A minibinder against a Clp protease N-terminal domain-containing protein

The starting design is a 65-residue, three-helix minibinder that lays its first helix against a largely helical face of its target, a Clp protease N-terminal domain-containing protein from Alphaproteobacteria. All structures and binding outcomes here are computational predictions, and none has been measured.

Target sequence: MFGRLKQNFKDMGTIKTLCEAAERIANEAQQKVPGAEHFVLAALELPDGSAMRVFRKLGISREAFAEALREQHRADLRRAGVSEAVIAGSERGVPPLPRPTTLYNAAPSGESLLKGLAALRKRGVSGPLSGVHVLEVVLAMQHGPTIRAFGQLGRDPASVMAATESEMVLAA

Starting binder: MSKRERNSVLYAAAFIAWEQDPEGMDLDDLYDELRNSEAFADYNWEEYEEEYKEVIREVIERVRQ

A model of the two together, with the target as the first chain:
């Protein structure tokens, strides 16, 4: 039994890199914990390149997507009743509390992402964990800031998923 | 990286590894797998053994059956 779990877990390096980048990206966005959208941005940094290839097929730069995410975040704050002065003046002045500070801290959508990544092998997805798998899992949620950001940029969820699935076949 | 960030990263890795074979591993197996991984070689496993085991225990307990 132990021998089946060899010392080289194939995905561990990718998981570590992904999570470290998501934490950094969330921090840079003045948010204490990463959501699924920060994991998508982190996936664009992964060395396998697959998430970036999807973005290139869609004609979307990382910068344009990051700006769309910032606008969707501002819209979420408005819907939650946060004043325009607070939104415009400083996201640094709006602490992301009262979220619990446990051993594991991610937004609910970030936790859903990790559950989706853990389930990939049960779904029969093969090959190394890569950025396109992160994108597929997030798109499968069918809601949230990532979906709205693509929509803001003129790409509907079906076309984004088609490009993502095409890339997953090539990465396999 | 802060202590919180290291624990979050370790939790995520342990969670994904645990989900791949939850009936084939116990806490010590998962701990040894992560400790011996190339990806986490830079963690101070000797100094933080109890803390990291607690992170892994939380993964196992949170994945209810």
């Amino acid at each position: 039994m132990f021998g089946r779990l060899k010392q080289n877990f194939k995905d561990m390096g990718t998981i570590k890199t992904l999570c470290e980048a998501a934490e950094r990206i969330a921090n840079e966005a003045q948010q204490k914990v990463p959501g699924a959208e920060h994991f998508v941005l982190a996936a664009l940094e992964l060395p396998d390149g697959s998430a970036m290839r999807v973005f290139r097929k869609l004609g979307i730069s990382r910068e344009a997507f990051a700006e769309a995410l910032r606008e969707q975040h501002r819209a979420d704050l408005r819907r939650a009743g946060v004043s325009e002065a607070v939104i415009a003046g400083s996201e640094r002045g709006v602490p992301p509390l009262p979220r619990p500070t446990t051993l594991y801290n991610a937004a609910p959508s970030g936790e859903s992402l990790l559950k989706g990544l853990a389930a990939l092998r049960k779904r029969g997805v093969s090959g190394p964990l890569s950025g396109v798998h992160v994108l597929e899992v997030v798109l499968a949620m069918q809601h949230g800031p990532t979906i709205r950001a693509f929509g803001q940029l003129g790409r509907d969820p079906a076309s984004v998923m088609a490009a993502t699935e095409s890339e997953m076949v090539l990465a396999a | 990286m802060s202590k919180r960030e290291r624990n979050s990263v370790l939790y995520a890795a342990a969670f994904i590894a645990w989900e791949q074979d939850p009936e084939g591993m116990d806490l010590d197996d998962l701990y040894d797998e992560l400790r011996n991984s190339e990806a986490f070689a830079d963690y101070n496993w000797e100094e933080y053994e109890e803390e990291y085991k607690e992170v892994i225990r939380e993964v196992i307990e949170r994945v209810r059956q």

Along binder helix 1, V9, A12, F15 and I16 cover a surface that includes target I15, C19, L114, L117 and A118, while binder S8 and Y11 meet the target loop at Y104 and N105. Helix 2 rests on target F9 and M12, and helix 3 reaches target L103 and E111. Each candidate is made from the template, the best binder so far, and compared with it. Mutations always refer to the binder.

Once E5Q/V9I/E33M is in the sequence, predicted affinity is far higher. Binder E5 sits close to the like charge of target E23, whereas neutral Q5 hydrogen bonds to it. Binder I9 keeps valine's contacts with target K16, C19 and E20. On helix 2, E33 meets only target F9, but the flexible, nonpolar methionine also reaches target L5 and M12. Less repulsion and wider hydrophobic contact plausibly both help, though their shares cannot be separated. This candidate becomes the template.

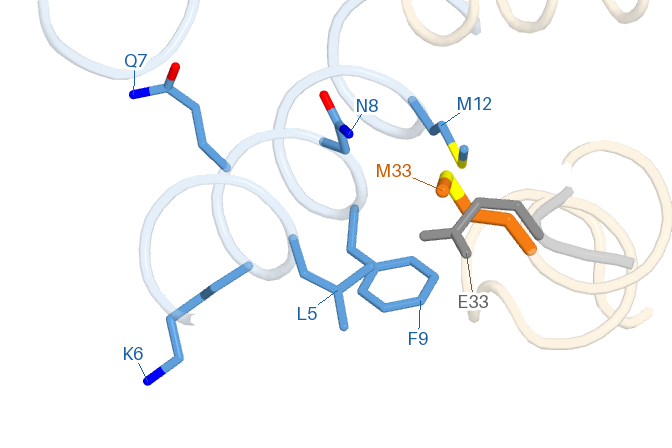
E33M beside target L5, F9 and M12, with the old side chain in gray, the new one in orange and target residues in blue. Throughout, dashed lines are the polar contacts of just the one model drawn; the text counts only contacts that most of the models share.

The consequence of Q5R/F15M for complex formation is a predicted loss. Arginine turns the hydrogen bond with target E23 into a salt bridge, and methionine touches the same target residues as phenylalanine: L114, K115 and A118. The partners alone do not explain the loss, though a flexible chain may cover this patch less well than a flat ring. The template stands.

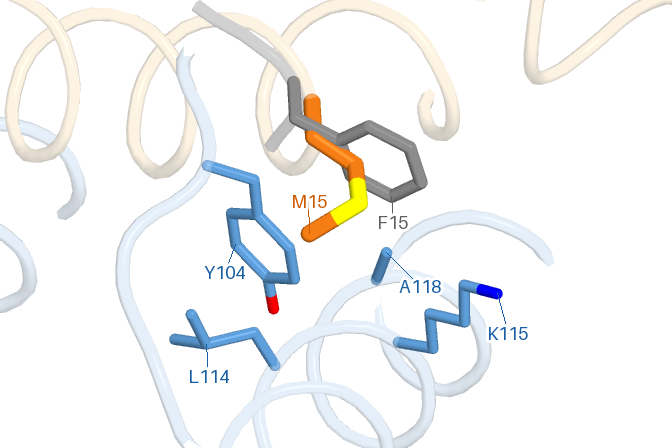
F15M among target Y104, L114, K115 and A118.

For Q5K/F15I, the computed effect on binding is unfavorable. Lysine also pairs with target E23, but the shorter, branched isoleucine leaves target K115 and only grazes L114 and A118. A salt bridge from binder position 5 again comes with no net benefit when the ring at 15 is removed, although neither change is tested alone. Both are dropped.

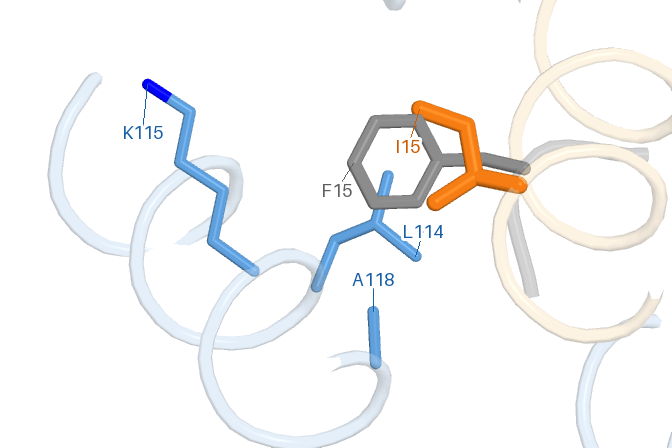
F15I facing target L114, K115 and A118.

With R4K/I16F/E19A in helix 1, modelled affinity is lower. Binder residue 4 moves from target P100 to T102, and A19 gives up a salt bridge to target K122. Binder F16 reaches target D11 and L129 but leaves L114, while binder F15, M33 and F40 each lose some packing. These scattered losses suggest that the larger ring disturbs how the binder sits. The template is unchanged.

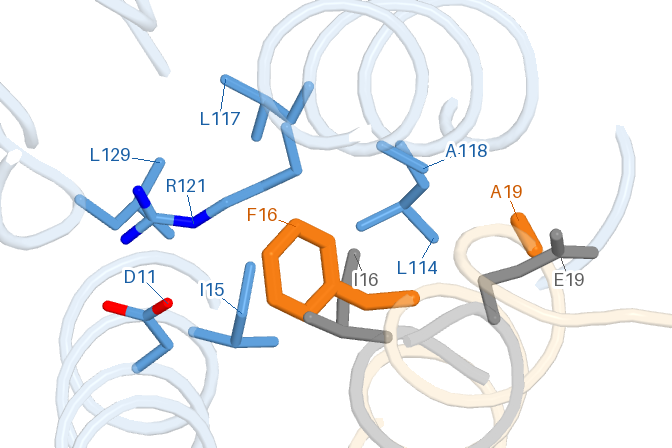
I16F and E19A near target D11, I15, L114, L117, A118 and L129.

E19A on its own brings a predicted gain in complex formation. Alanine stays against target A118 without the salt bridge to K122, and binder I16 now reaches target R121. An exposed ion pair often contributes little, and a small, helix-favoring residue may let the helix settle better. The result also points to R4K or I16F as the liability in the preceding candidate. E19A joins the template.

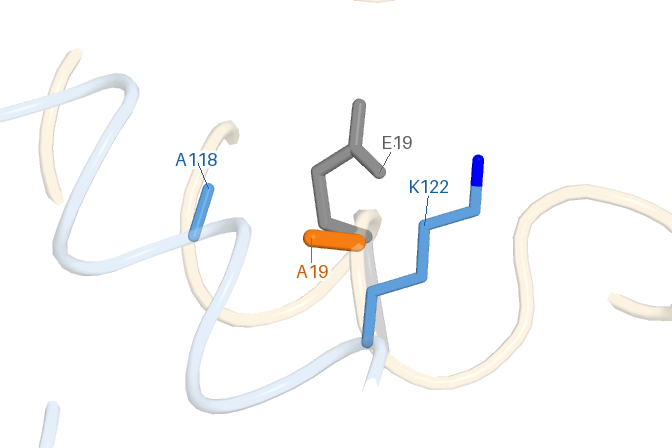
E19A beside target A118 and K122.

The effect of A17L/F40I is expected to be unfavorable for binding. On helix 1, leucine rests against target N8 and M12, which alanine only brushes. In the loop after helix 2, however, isoleucine loses phenylalanine's hold on target M12 and scarcely reaches K16. Binder M33 also leaves target L5 and F9, so the new packing seems to come at the expense of the old. Neither mutation is kept.

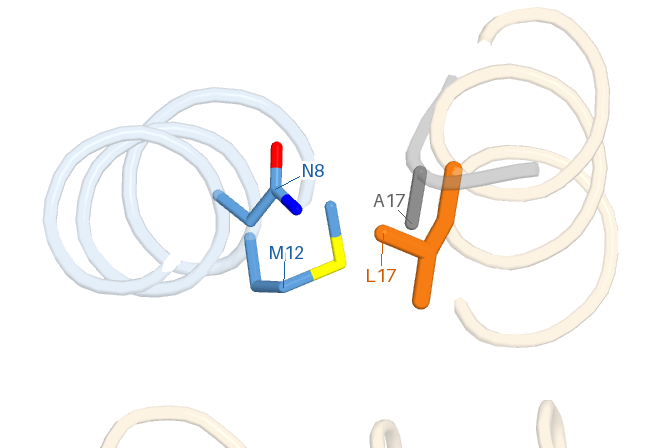
A17L facing target N8 and M12.

Once A19E/M33Y is introduced, predicted affinity falls. Glutamate restores the salt bridge to target K122, undoing the earlier favorable mutation. Tyrosine hydrogen bonds to the backbone of target N8 and F9 but lacks methionine's contact with L5, and binder D21 loses its salt bridge to target R4. The reversal at position 19 could account for the decline, so the part played by tyrosine is uncertain. The template keeps A19 and M33.

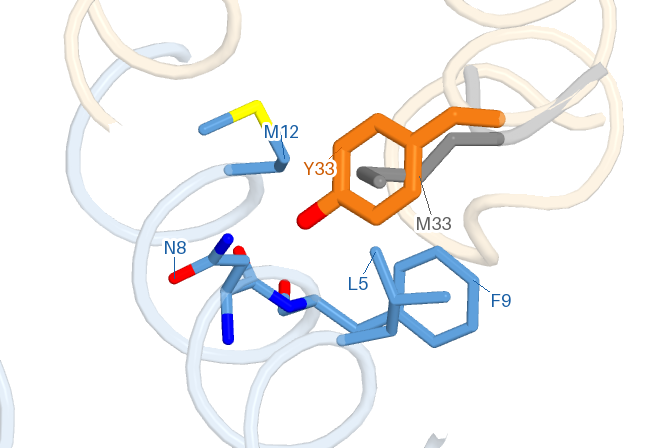
M33Y among target L5, N8, F9 and M12.

For L34F, the modelled consequence is a loss in complex formation. Either side chain on helix 2 contacts target M12, and the lost contacts lie elsewhere: binder S8 no longer packs against target N105, and binder Y11 leaves target Y104 and L114. The bulkier ring may displace helix 1 from its best position. Leucine stays.

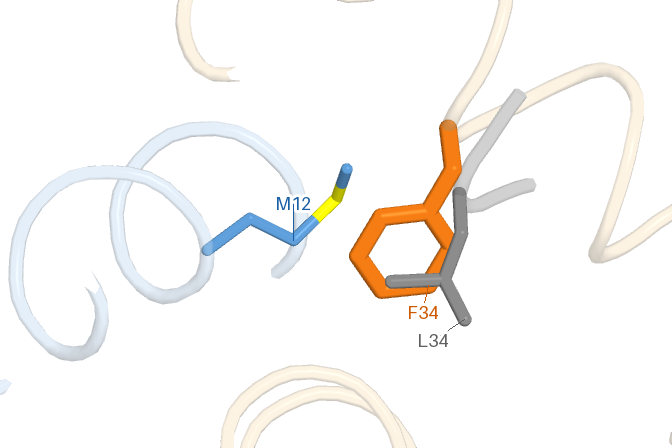
L34F beside target M12.

W18Y/E58R has a favorable computed effect on binding. Neither aromatic residue at binder position 18 touches the target consistently, and position 58, on helix 3, lies against target L103 with either charge. Binder I16 and A19 even lose their respective contacts with target R121 and A118. The contacts do not explain this gain. Both mutations pass into the template.

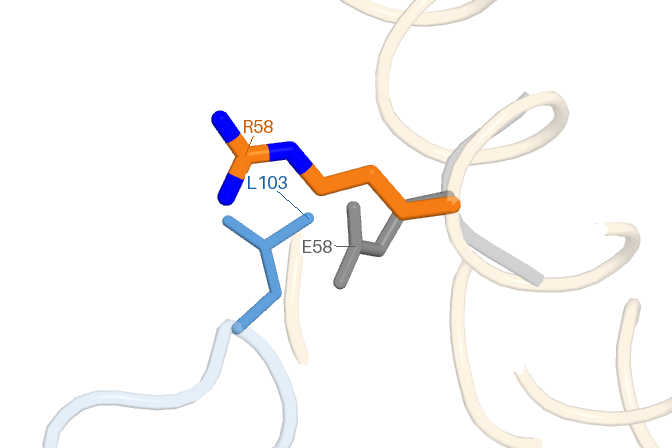
E58R beside target L103.

With F15D in the sequence, predicted affinity is lower. Aspartate hydrogen bonds to target Y104 but abandons the ring's packing against L114, K115 and A118, and neighboring binder I16 also loses target L114. A short, charged group is costly to strip of water and a poor cover for nonpolar surface. This single mutation supports the inference that the ring matters, and F15 is retained.

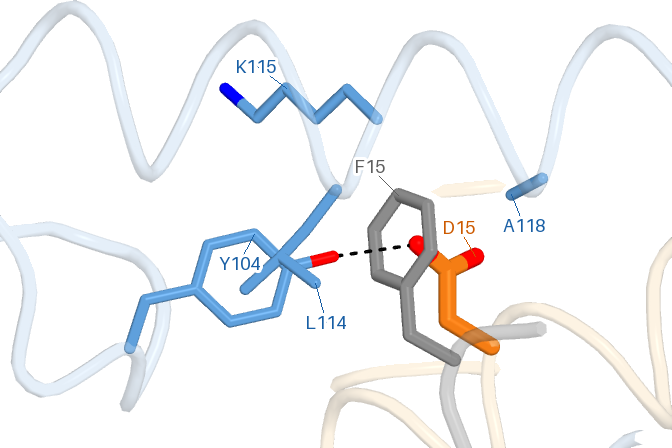
F15D among target Y104, L114, K115 and A118.

D21N makes no appreciable difference to predicted complex formation. In the loop after helix 1, aspartate forms a salt bridge with target R4, whereas neutral asparagine hardly meets it. This peripheral ion pair appears dispensable, perhaps because water competes well for both charges. The template keeps D21.

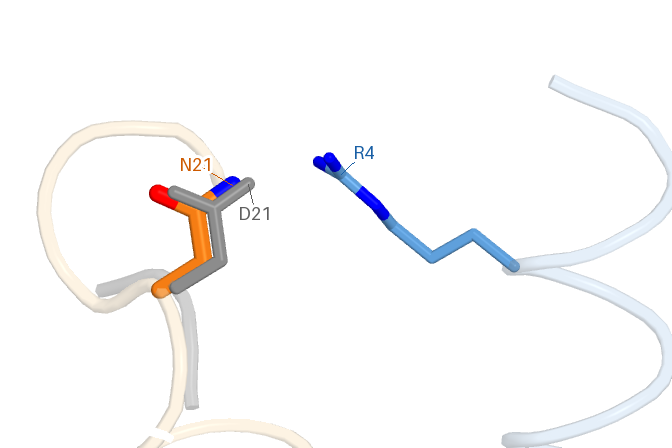
D21N beside target R4.

For R4K/A17L/R58E, the computed effect on binding is roughly neutral. Binder residue 4 trades a salt bridge to target E23, and proximity to the like charge of target R99, for contact with target N105. Binder L17 again meets target N8 and M12, and residue 58 stays on target L103. Unless the mutations offset one another, leucine is tolerated at 17 and the charge at 58 matters little. None is carried forward.

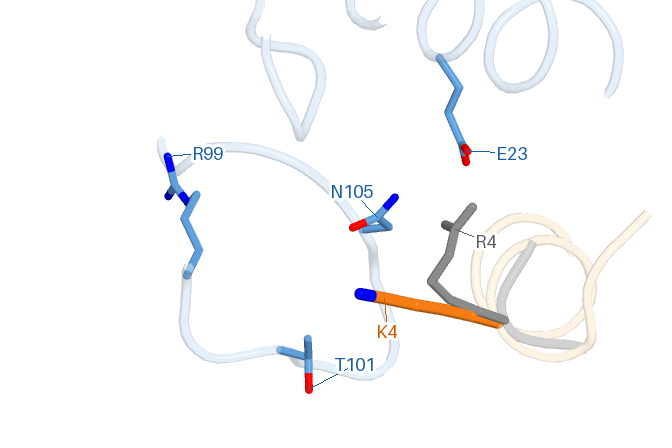
R4K near target E23, R99, T101 and N105.

Once Q20Y is in place, modelled affinity is far lower. Glutamine, at the end of helix 1, hydrogen bonds to target R121. Tyrosine bonds to target D11 instead and spreads across target R4, N8 and R121. The whole binder shifts, and although new contacts form, its R4 loses the salt bridge to target E23 and its S8 the hydrogen bond to the target N105 backbone. The ring apparently fits only by unseating the other end of the helix. Q20 stays.

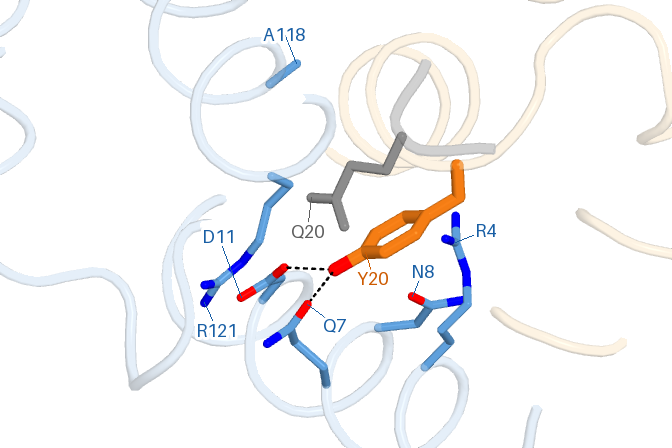
Q20Y among target R4, N8, D11, A118 and R121.

Q5N leaves predicted complex formation about the same. Shorter by one methylene, asparagine only skims target E23 and N105, where glutamine rests against E23. Binder R4 loses its salt bridge, and binder M1 replaces I9 against target E20. Close packing at position 5 thus seems unnecessary. The template retains Q5.

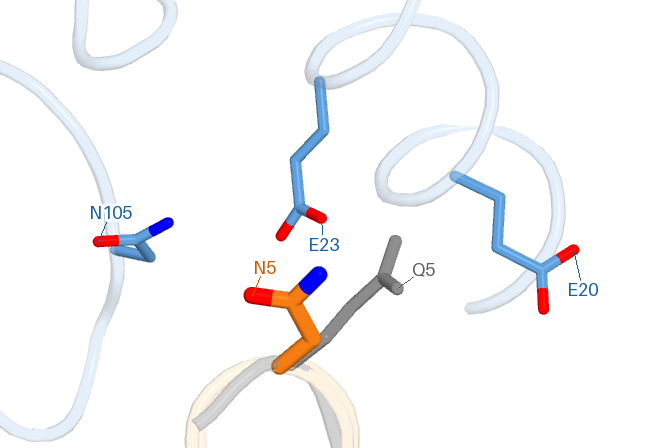
Q5N near target E20, E23 and N105.

The expected effect of Y11I/L34T on binding is strongly unfavorable. Isoleucine keeps target L103 and Y104 but does not span to L114 as tyrosine does. Threonine, smaller and more polar than leucine, nearly loses target M12. Binder I16 also leaves target L114, and binder R4 and D21 lose their salt bridges. Thinner hydrophobic packing on two helices at once is a likely cause, and the candidate is set aside.

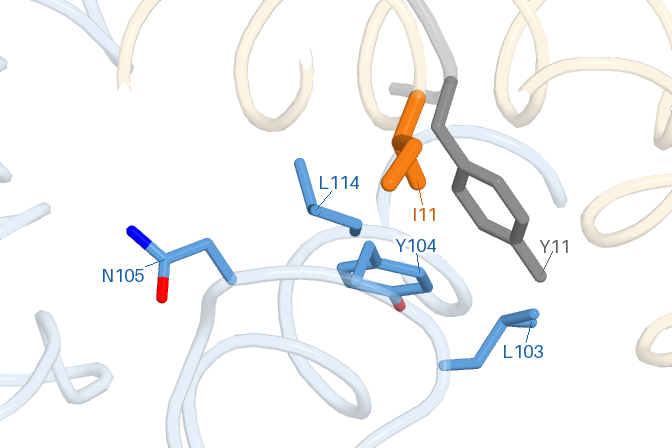
Y11I beside target L103, Y104, N105 and L114.

With Q5D/A12I/D42Y in the sequence, predicted affinity is far lower. Aspartate returns an acid to position 5 and loses contact with target E23. Isoleucine adds target C19 to alanine's contacts with Y104 and L114, while tyrosine at loop position 42 loses even aspartate's faint contact with target K16. Binder S8 parts from target N105, and binder F15 from target L114. Charge repulsion and crowding at position 12 could each lift helix 1, but neither is isolated. The template stands.

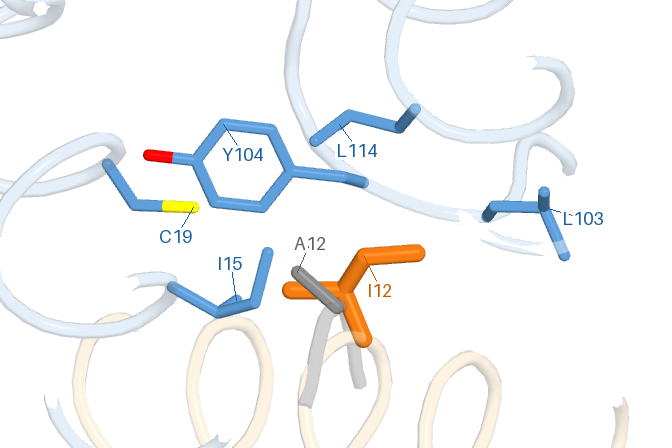
A12I among target I15, C19, L103, Y104 and L114.

The best design overall carries E5Q/V9I/W18Y/E19A/E33M/E58R. It is predicted to bind far better than the starting design, and its interface is modelled with confidence.

Final binder: MSKRQRNSILYAAAFIAYAQDPEGMDLDDLYDMLRNSEAFADYNWEEYEEEYKEVIRRVIERVRQ

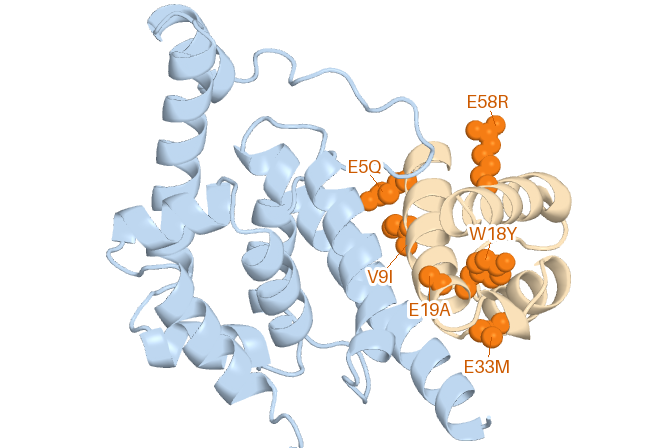
The final complex, with the target in pale blue, the binder in pale orange and side chains that differ from the start as orange spheres.

The predictions favor a binder whose first helix presents a closely fitted nonpolar face. That face has I9 against target C19, Y11 spanning target Y104 and L114, a small A12, an aromatic F15 over target L114, K115 and A118, and an aliphatic I16 against target I15 and L117. A second patch, around target L5, F9 and M12, is best served by binder M33, L34 and F40. Single mutations support the preferences at 15 and 34, while the others rest on combined changes.

At the margins, the predictions favor a neutral amide at binder position 5, alanine over glutamate at 19, and glutamine at 20 to meet target R121, in a pose that keeps binder S8 bonded to the target N105 backbone. They argue against losing the ring at 15 or adding one at 20 or 34, and less directly against an acid at 5, extra bulk at 12 or 16, and smaller side chains at 11, 34 or 40. An added salt bridge or hydrogen bond is not expected to repay disturbed hydrophobic packing on this target.